# Editing a nanobody against a bacterial glutaredoxin

The starting design is a nanobody modelled with all three CDR loops against a glutaredoxin from Gammaproteobacteria.

Target sequence: MTEDSLVLYYREGCHLCEEMAALLFRGWPHLAERLSWRDVDSDAQWRERYGLKVPVLCLNDETICEYFADIERLSARFGAPANPL

Starting nanobody: AVQLQASGGGFVQPGGSLRLSCAASGFTSGRPFMGWFRQAPGKEREFVSSILTIIGYTNYADSVKGRFTISRDNSKNTVYLQMNSLRAEDTATYYCAKGNRAILTEDNVYWGQGTQVTVSS

Modelled complex:
């Protein structure tokens, strides 16, 4: 097996994107360090698929969270957060 | 055109300080991590420090922790590297980089020009 693909689709100036990023770095720092950041406005396919949903956190093309962080789902998938949220 | 303009290099005595600046212009899409690499003659380029400009999250190479501080001014699209307690082994060409991951690597960054830092008594 190769390493999983973890991606955050975001937009510059997006307040919700900042909040999701801060939550990820606080709760799952090793996960957050592996994130690839993709600006939805830099690619037409990303804009079409994710542009109205940002921020979108994906693992191997499966959407884990969109718009707001889902702490329950993140915890179920990746374990309890390392720090209080 | 996209540019990363690095400045602030120079000559300094051991124990001295320098502040490097890197201003980004022409970028319309996100590479939200900015940072610094360095390369001494005859050595491979090595990571020094990075910052996620959106929220201020920072990383440092072990060799510079406690001596170097990276910071940002988002109103100017600029990051700074404050280098204190400089040593001869810090002598290198310092390169600014902008990328899309917390750990910047050659395959995920846009490179700026280098600025020379020389630490010599």
């Amino acid at each position: 097996m190769t390493e999983d693909s973890l991606v955050l689709y975001y937009r510059e100036g997006c307040h919700l994107c900042e909040e999701m990023a801060a939550l990820l770095f606080r709760g799952w720092p090793h996960l957050a360090e592996r994130l690839s950041w993709r600006d939805v406005d830099s690619d037409a396919q990303w804009r079409e698929r994710y542009g109205l949903k940002v921020p979108v956190l994906c693992l191997n093309d499966e959407t884990i969270c969109e718009y707001f962080a889902d702490i329950e789902r993140l915890s179920a998938r990746f374990g309890a957060p390392a720090n209080p949220l | 055109a996209v540019q990363l303009q690095a400045s602030g290099g120079g000559f300094v005595q051991p124990g001295g300080s320098l502040r490097l600046s890197c201003a980004a212009s022409g970028f319309t899409s996100g590479r939200p991590f900015m940072g610094w690499f360095r390369q001494a003659p005859g050595k491979e380029r090595e990571f020094v420090s990075s910052i996620l400009t959106i929220i201020g999250y920072t990383n440092y190479a072990d060799s510079v922790k406690g001596r170097f501080t990276i910071s940002r001014d988002n109103s100017k699209n600029t990051v700074y590297l404050q280098m204190n307690s400089l040593r001869a082994e810090d002598t290198a060409t310092y390169y600014c980089a902008k990328g899309n991951r917390a750990i910047l690597t050659e395959d995920n960054v846009y490179w700026g020009q280098g600025t020379q830092v020389t630490v010599s008594s």

Residues are numbered sequentially along each chain, not by an antibody scheme. Every structure and change in binding here is predicted, not measured.

In CDR1, Ser29 rests against target Asp39, the Gly30 backbone hydrogen-bonds to target Tyr10, and Pro32 meets target Tyr10 and Trp37. Binder Phe33 and the CDR2 residues Leu52, Ile54 and Tyr57 together cover target Phe25 and Trp37, while binder Ile55 lies along the helix bearing Phe25. In CDR3, Asn100 pairs backbone to backbone with target Trp37, Arg101 hydrogen-bonds to target Ser36, and Ala102 sits against target Glu33. This nanobody is the first working design, and each mutant is compared with the working design it is made from.

1. What happens with G30S, L52N, I55V and N100G together? Predicted binding is reduced, and the edits are dropped. The mutant cannot be placed reliably, so its contacts are unknown. Binder Leu52 originally lies against target Phe25 and Trp37, and Ile55 against the target helix. A polar asparagine and a shorter valine may cover this nonpolar surface less well.

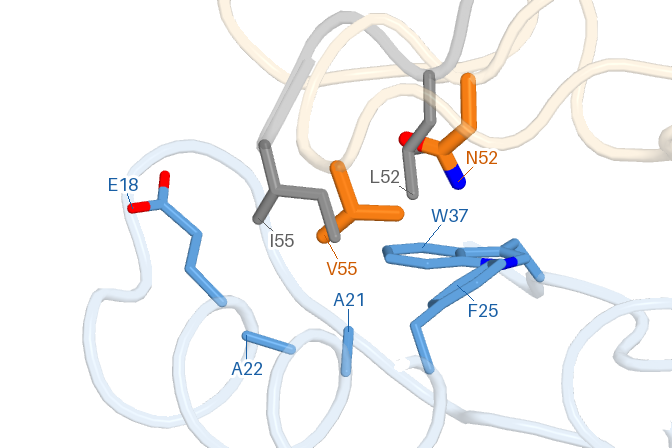
I55V and L52N are shown with target Glu18, Ala21, Ala22, Phe25 and Trp37, with old side chains gray, new ones orange and target residues blue. Dashes in these pictures mark polar contacts in a single prediction; the discussion ignores those that don't recur across predictions.

2. How does a mutant with F33Y, I55P, Y57H and N100D fare? It is disfavored by the calculation and set aside. Binder Phe33, Ile55 and Tyr57 all touch target Phe25 in the working design, so much of that ring's cover changes at once. Proline could also distort CDR2, though there is no dependable pose to confirm it.

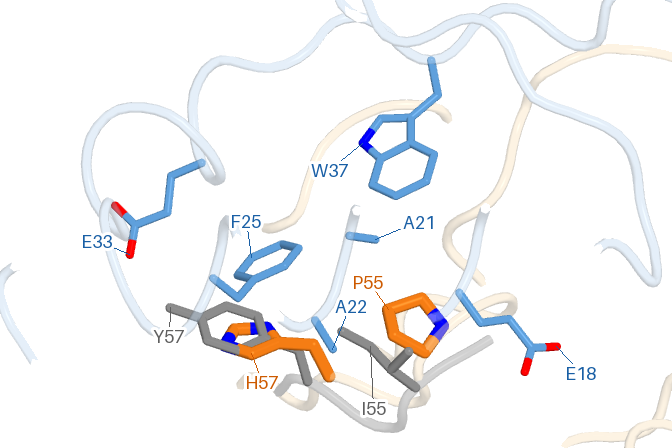
I55P and Y57H appear with target Glu18, Ala21, Ala22, Phe25, Glu33 and Trp37.

3. What do G30D and A102K do? Predicted affinity is lower, and neither is kept. Binder Ala102 sits against target Glu33, where lysine might seem a natural partner, but the mutant's placement is too uncertain to show a salt bridge. Aspartate replaces the glycine bonded to target Tyr10 and may be repelled by nearby target Glu12 and Asp39.

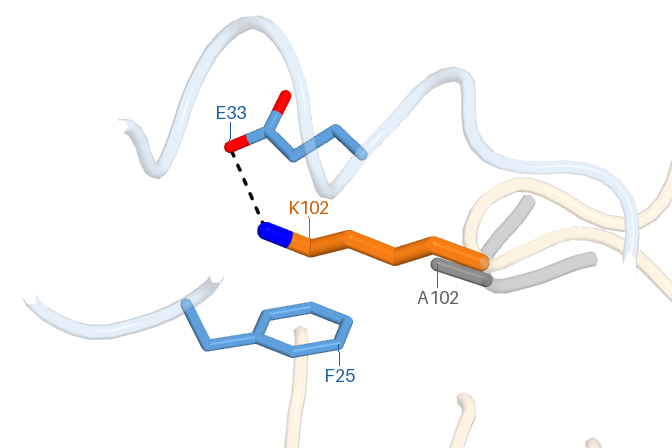
A102K is shown with target Phe25 and Glu33.

4. Where do G30I, L52K, I55M and A102D lead? This mutant is predicted to bind more weakly, so the working design stands. With no trustworthy pose, the old contacts are the only guide. Lysine would bring a charge against target Phe25 and Trp37, and aspartate would face the like charge of target Glu33. Either could be costly.

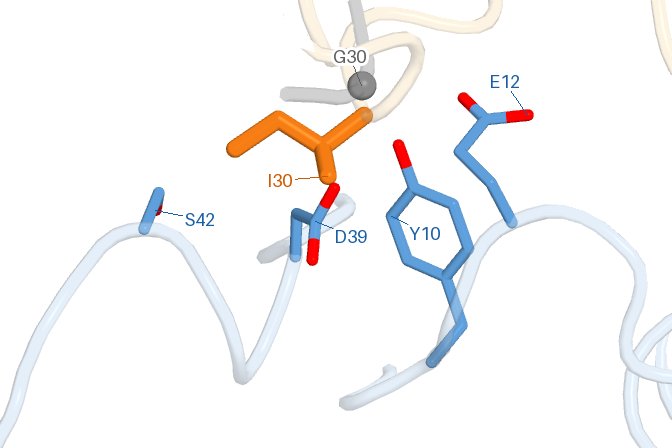
G30I is shown with target Tyr10, Glu12, Asp39 and Ser42, with the mutant laid onto the earlier design's pose.

5. What is the effect of F33M with Y57H? Predicted binding is essentially unchanged, and the pair is not adopted. Binder His57 lies against target Phe25 as the tyrosine does, one flat ring replacing another. Binder Met33 has no steady contact, whereas phenylalanine reaches target Phe25 and Trp37. This suggests that the ring at position 33 is dispensable here.

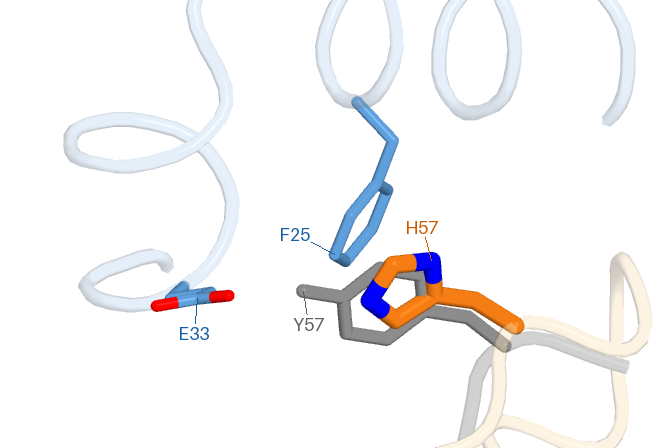
Y57H appears with target Phe25 and Glu33.

6. How do F33R, I55V, Y57I and N100D compare with the working design? The mutant is inferior by the score and is discarded. Its position on the target is unresolved. Plausibly, arginine is too polar for the place beside target Phe25 and Trp37, while valine and isoleucine offer less surface to the target helix than the residues they replace.

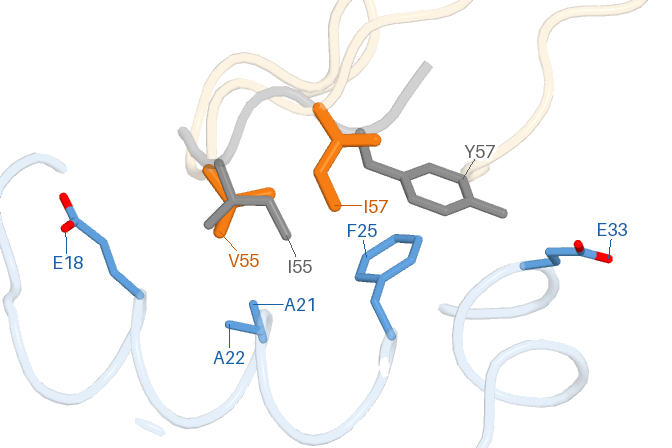
I55V and Y57I are shown with target Glu18, Ala21, Ala22, Phe25 and Glu33.

7. What follows from T28N and P32L? Predicted binding is reduced, and both are left behind. Binder Thr28 has no steady contact to lose, but Pro32 fits against target Tyr10 and Trp37. Losing that compact, loop-stiffening ring is the likelier cause, although the edits are not separated and the new contacts are uncertain.

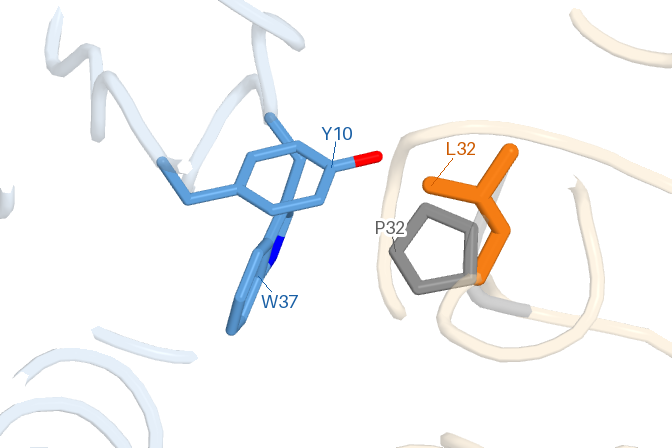
P32L is shown with target Tyr10 and Trp37.

8. What about G30P, F33Y, I54V and Y57F? The calculation disfavors them, and the working design stays. No reliable pose emerges. Proline restricts the backbone and removes its amide hydrogen where binder Gly30 bonds to target Tyr10, and valine shortens a side chain touching target Trp37. Both may matter, as may the changed rings beside target Phe25.

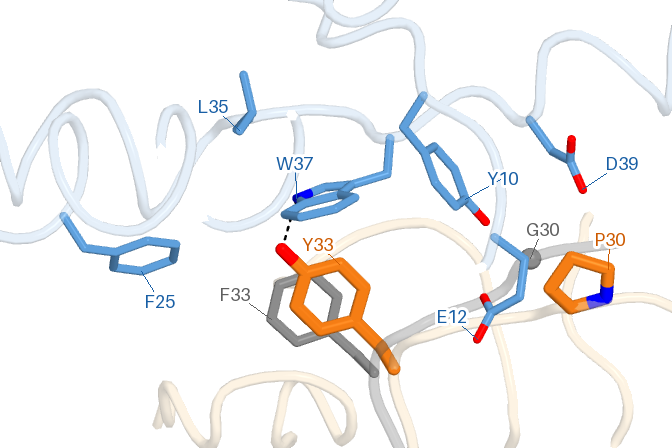
F33Y and G30P appear with target Tyr10, Glu12, Phe25, Leu35, Trp37 and Asp39.

9. How does the design respond to R31L and G56D? Predicted affinity is about the same, and the mutant is not carried forward. Binder residue 31 only grazes target Tyr10 as either arginine or leucine, and residue 56 has no lasting contact in either form. Their marginal positions probably explain why the charge changes are tolerated.

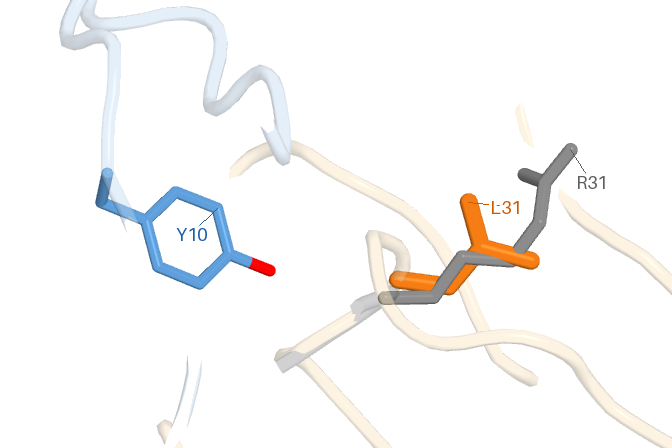
R31L is shown with target Tyr10.

10. What comes of S29R with G30N? The mutant is level by the score, so the working design is retained. The packing of binder Ser29 against target Asp39 goes, but Arg29 takes over the backbone hydrogen bond to target Tyr10 from Gly30. Binder Asn30 merely brushes target Tyr10, Trp37, Asp39 and Ser42. The loop appears to trade one arrangement for a comparable one.

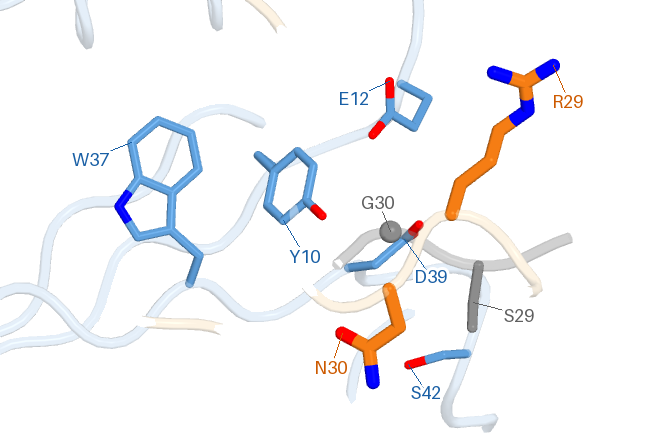
S29R and G30N appear with target Tyr10, Glu12, Trp37, Asp39 and Ser42.

11. How does G30D fare alongside I55V? The pair is predicted to bind more weakly and is dropped. The mutant has no well-defined pose. An acid near target Asp39 could be responsible, or valine may fall short of isoleucine's reach across target Glu18, Ala21, Ala22 and Phe25. Both edits occur in earlier disfavored mutants, but never alone.

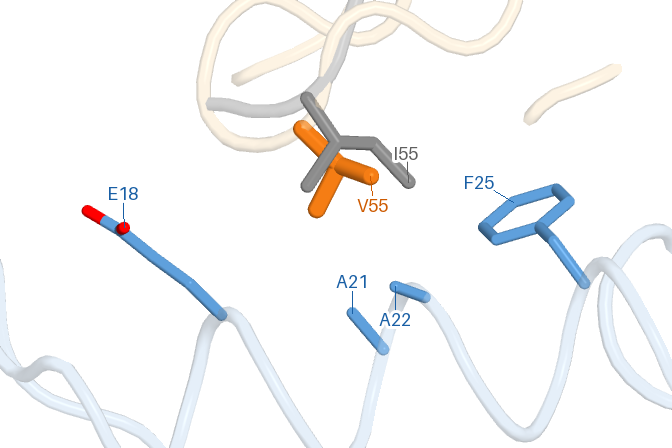
I55V is shown with target Glu18, Ala21, Ala22 and Phe25.

12. What results from S29T and N100L? Predicted affinity is lower, and neither is retained. Binder Ser29 lies against target Asp39, and binder Asn100 bonds to target Trp37 through its backbone. Leucine could in principle make that same bond, and the mutant's pose is uncertain, so the contacts do not explain this result.

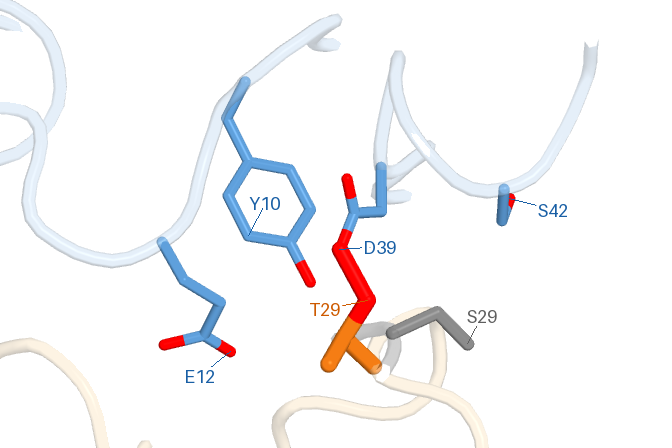
S29T appears with target Tyr10, Glu12, Asp39 and Ser42.

13. What do L52F and I54L do? The mutant is predicted to bind far more tightly and becomes the working design. Binder Phe52 keeps leucine's contacts with target Phe25 and Trp37 and adds Ala21. Binder Leu54 still meets target Trp37 and now reaches Tyr10 and Glu18. A larger ring and a differently branched chain probably fill this largely nonpolar surface more completely, though the credit belongs to the pair.

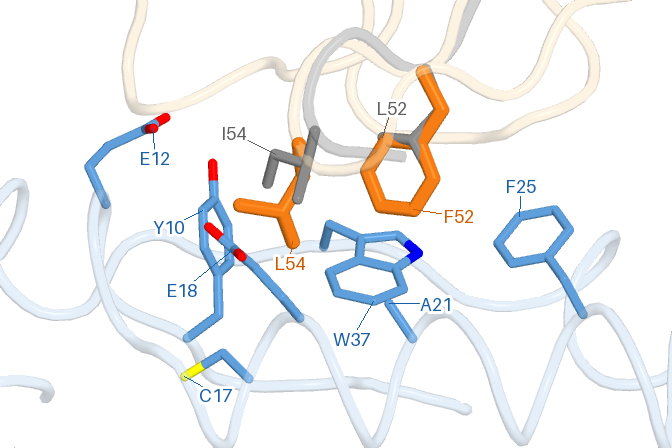
I54L and L52F are shown with target Tyr10, Glu18, Ala21, Phe25 and Trp37.

14. What happens when G30D and F33L are added? Predicted binding is greatly reduced, and both are discarded. In the working design, Gly30 now lightly touches target Tyr10 and Asp39, while Phe33 rests on target Phe25 and Trp37. The mutant cannot be placed with confidence. Since methionine at position 33 is tolerated in mutant 5, suspicion falls again on the aspartate, but leucine may contribute.

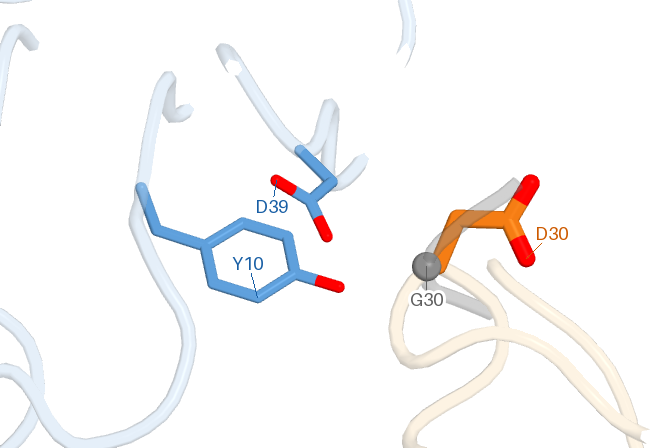
G30D is shown with target Tyr10 and Asp39.

15. How does a mutant with R31L, T53K, R101N and I103Y fare? Predicted affinity is higher, and all four edits join the working design. Binder Lys53 forms a salt bridge with target Glu12, where threonine has no steady contact. Binder Tyr103 keeps isoleucine's packing against target Glu33 and adds a hydrogen bond to it. Binder Asn101 gives up arginine's hold on target Ser36 and only skims Glu33 and Leu35, but binder Asn100 now hydrogen-bonds to that serine. Binder Leu31 remains marginal beside target Tyr10. The new polar pairings seem to outweigh the lost packing of binder Leu54 on target Glu18 and binder Ala102 on target Phe25.

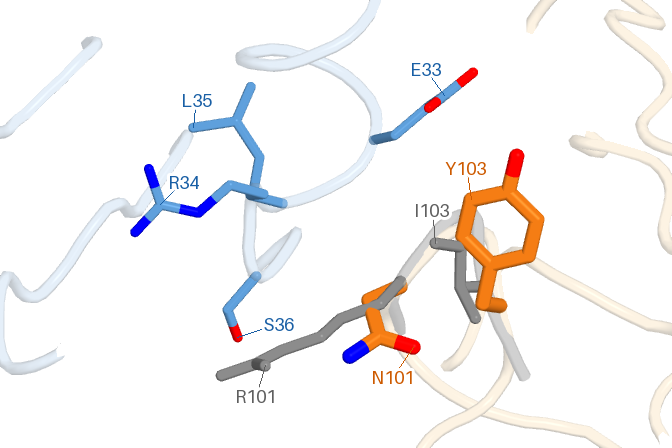
R101N and I103Y appear with target Glu33, Arg34, Leu35 and Ser36.

16. What is the effect of F33V with Y57T? The mutant is strongly disfavored by the calculation and is not kept. Both binder rings lie against target Phe25 in the working design, and Phe33 also meets target Trp37. Short, branched replacements may leave that patch uncovered, whereas mutant 5 keeps a ring at position 57. No dependable pose is available to check this.

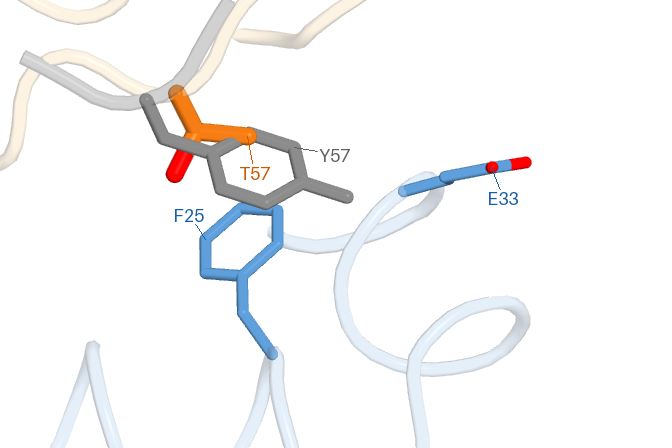
Y57T is shown with target Phe25 and Glu33.

17. Where do G30Y, F33I, F52W and N100W lead? Predicted binding is roughly unchanged, and the working design stands. The nanobody shifts on the target. Binder Trp52 spreads beyond target Phe25 and Trp37 to Glu18, Ala21 and Ala22. Binder Tyr30 exchanges a backbone bond to target Asp39 for packing on Tyr10 and Glu12 and a hydrogen bond to Glu18. Binder Trp100 lies against target Tyr10 and Trp37 but lacks asparagine's hydrogen bonds. Binder Pro32 and Leu54 leave target Tyr10, the former gaining Glu18 and the latter Gly13 and Cys14. With binder Ile33 out of steady contact and the Lys53 salt bridge gone, gains and losses appear to cancel.

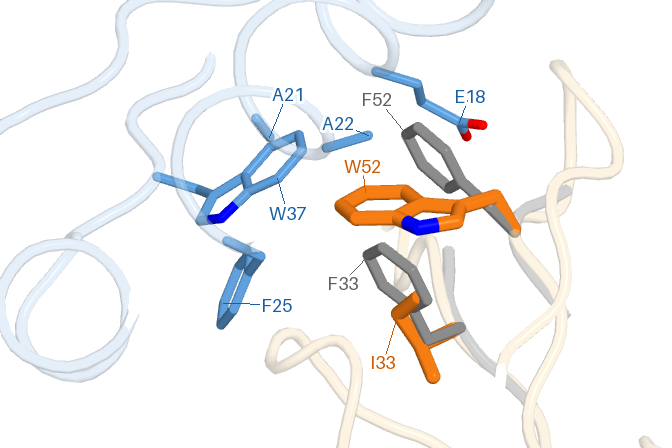
F52W and F33I are shown with target Glu18, Ala21, Ala22, Phe25 and Trp37, with the old binder laid onto the new pose.

The best design overall is mutant 15, which carries R31L, L52F, T53K, I54L, R101N and I103Y. It is predicted to bind far more tightly than the start, and its interface is modelled with confidence.

Final nanobody: AVQLQASGGGFVQPGGSLRLSCAASGFTSGLPFMGWFRQAPGKEREFVSSIFKLIGYTNYADSVKGRFTISRDNSKNTVYLQMNSLRAEDTATYYCAKGNNAYLTEDNVYWGQGTQVTVSS

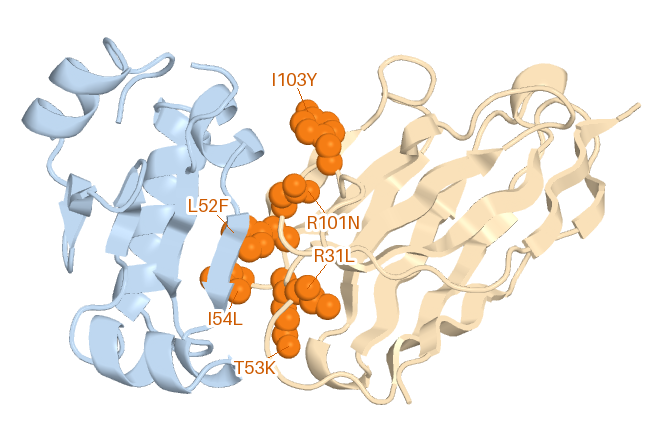
The whole final complex is shown with the target pale blue, the binder pale orange and the side chains that differ from the start as orange spheres.

Against this target, the predictions favor generous nonpolar cover for target Tyr10, Phe25, Trp37 and the adjoining helix. Binder Phe52 and Leu54 together bring the largest predicted gain, alongside Pro32, Phe33, Ile55 and a ring at position 57. Around that core, they favor polar partners for the target's acids: Lys53 for Glu12, Tyr103 for Glu33, and Ser29 and the Gly30 backbone for Asp39. Binder Asn100 ties CDR3 to the target strand at Ser36 and Trp37.

The calculations disfavor mutants with aspartate at binder position 30, polar or charged residues at 52, a charge at 102, replacements for Pro32 or Ile55, or short side chains at both 33 and 57. These cautions are inferences, since every edit is tested in company. Size alone is a poor guide: a mutant with larger aromatics at 30, 52 and 100 makes new contacts, gives up others and is predicted to bind about as tightly as before.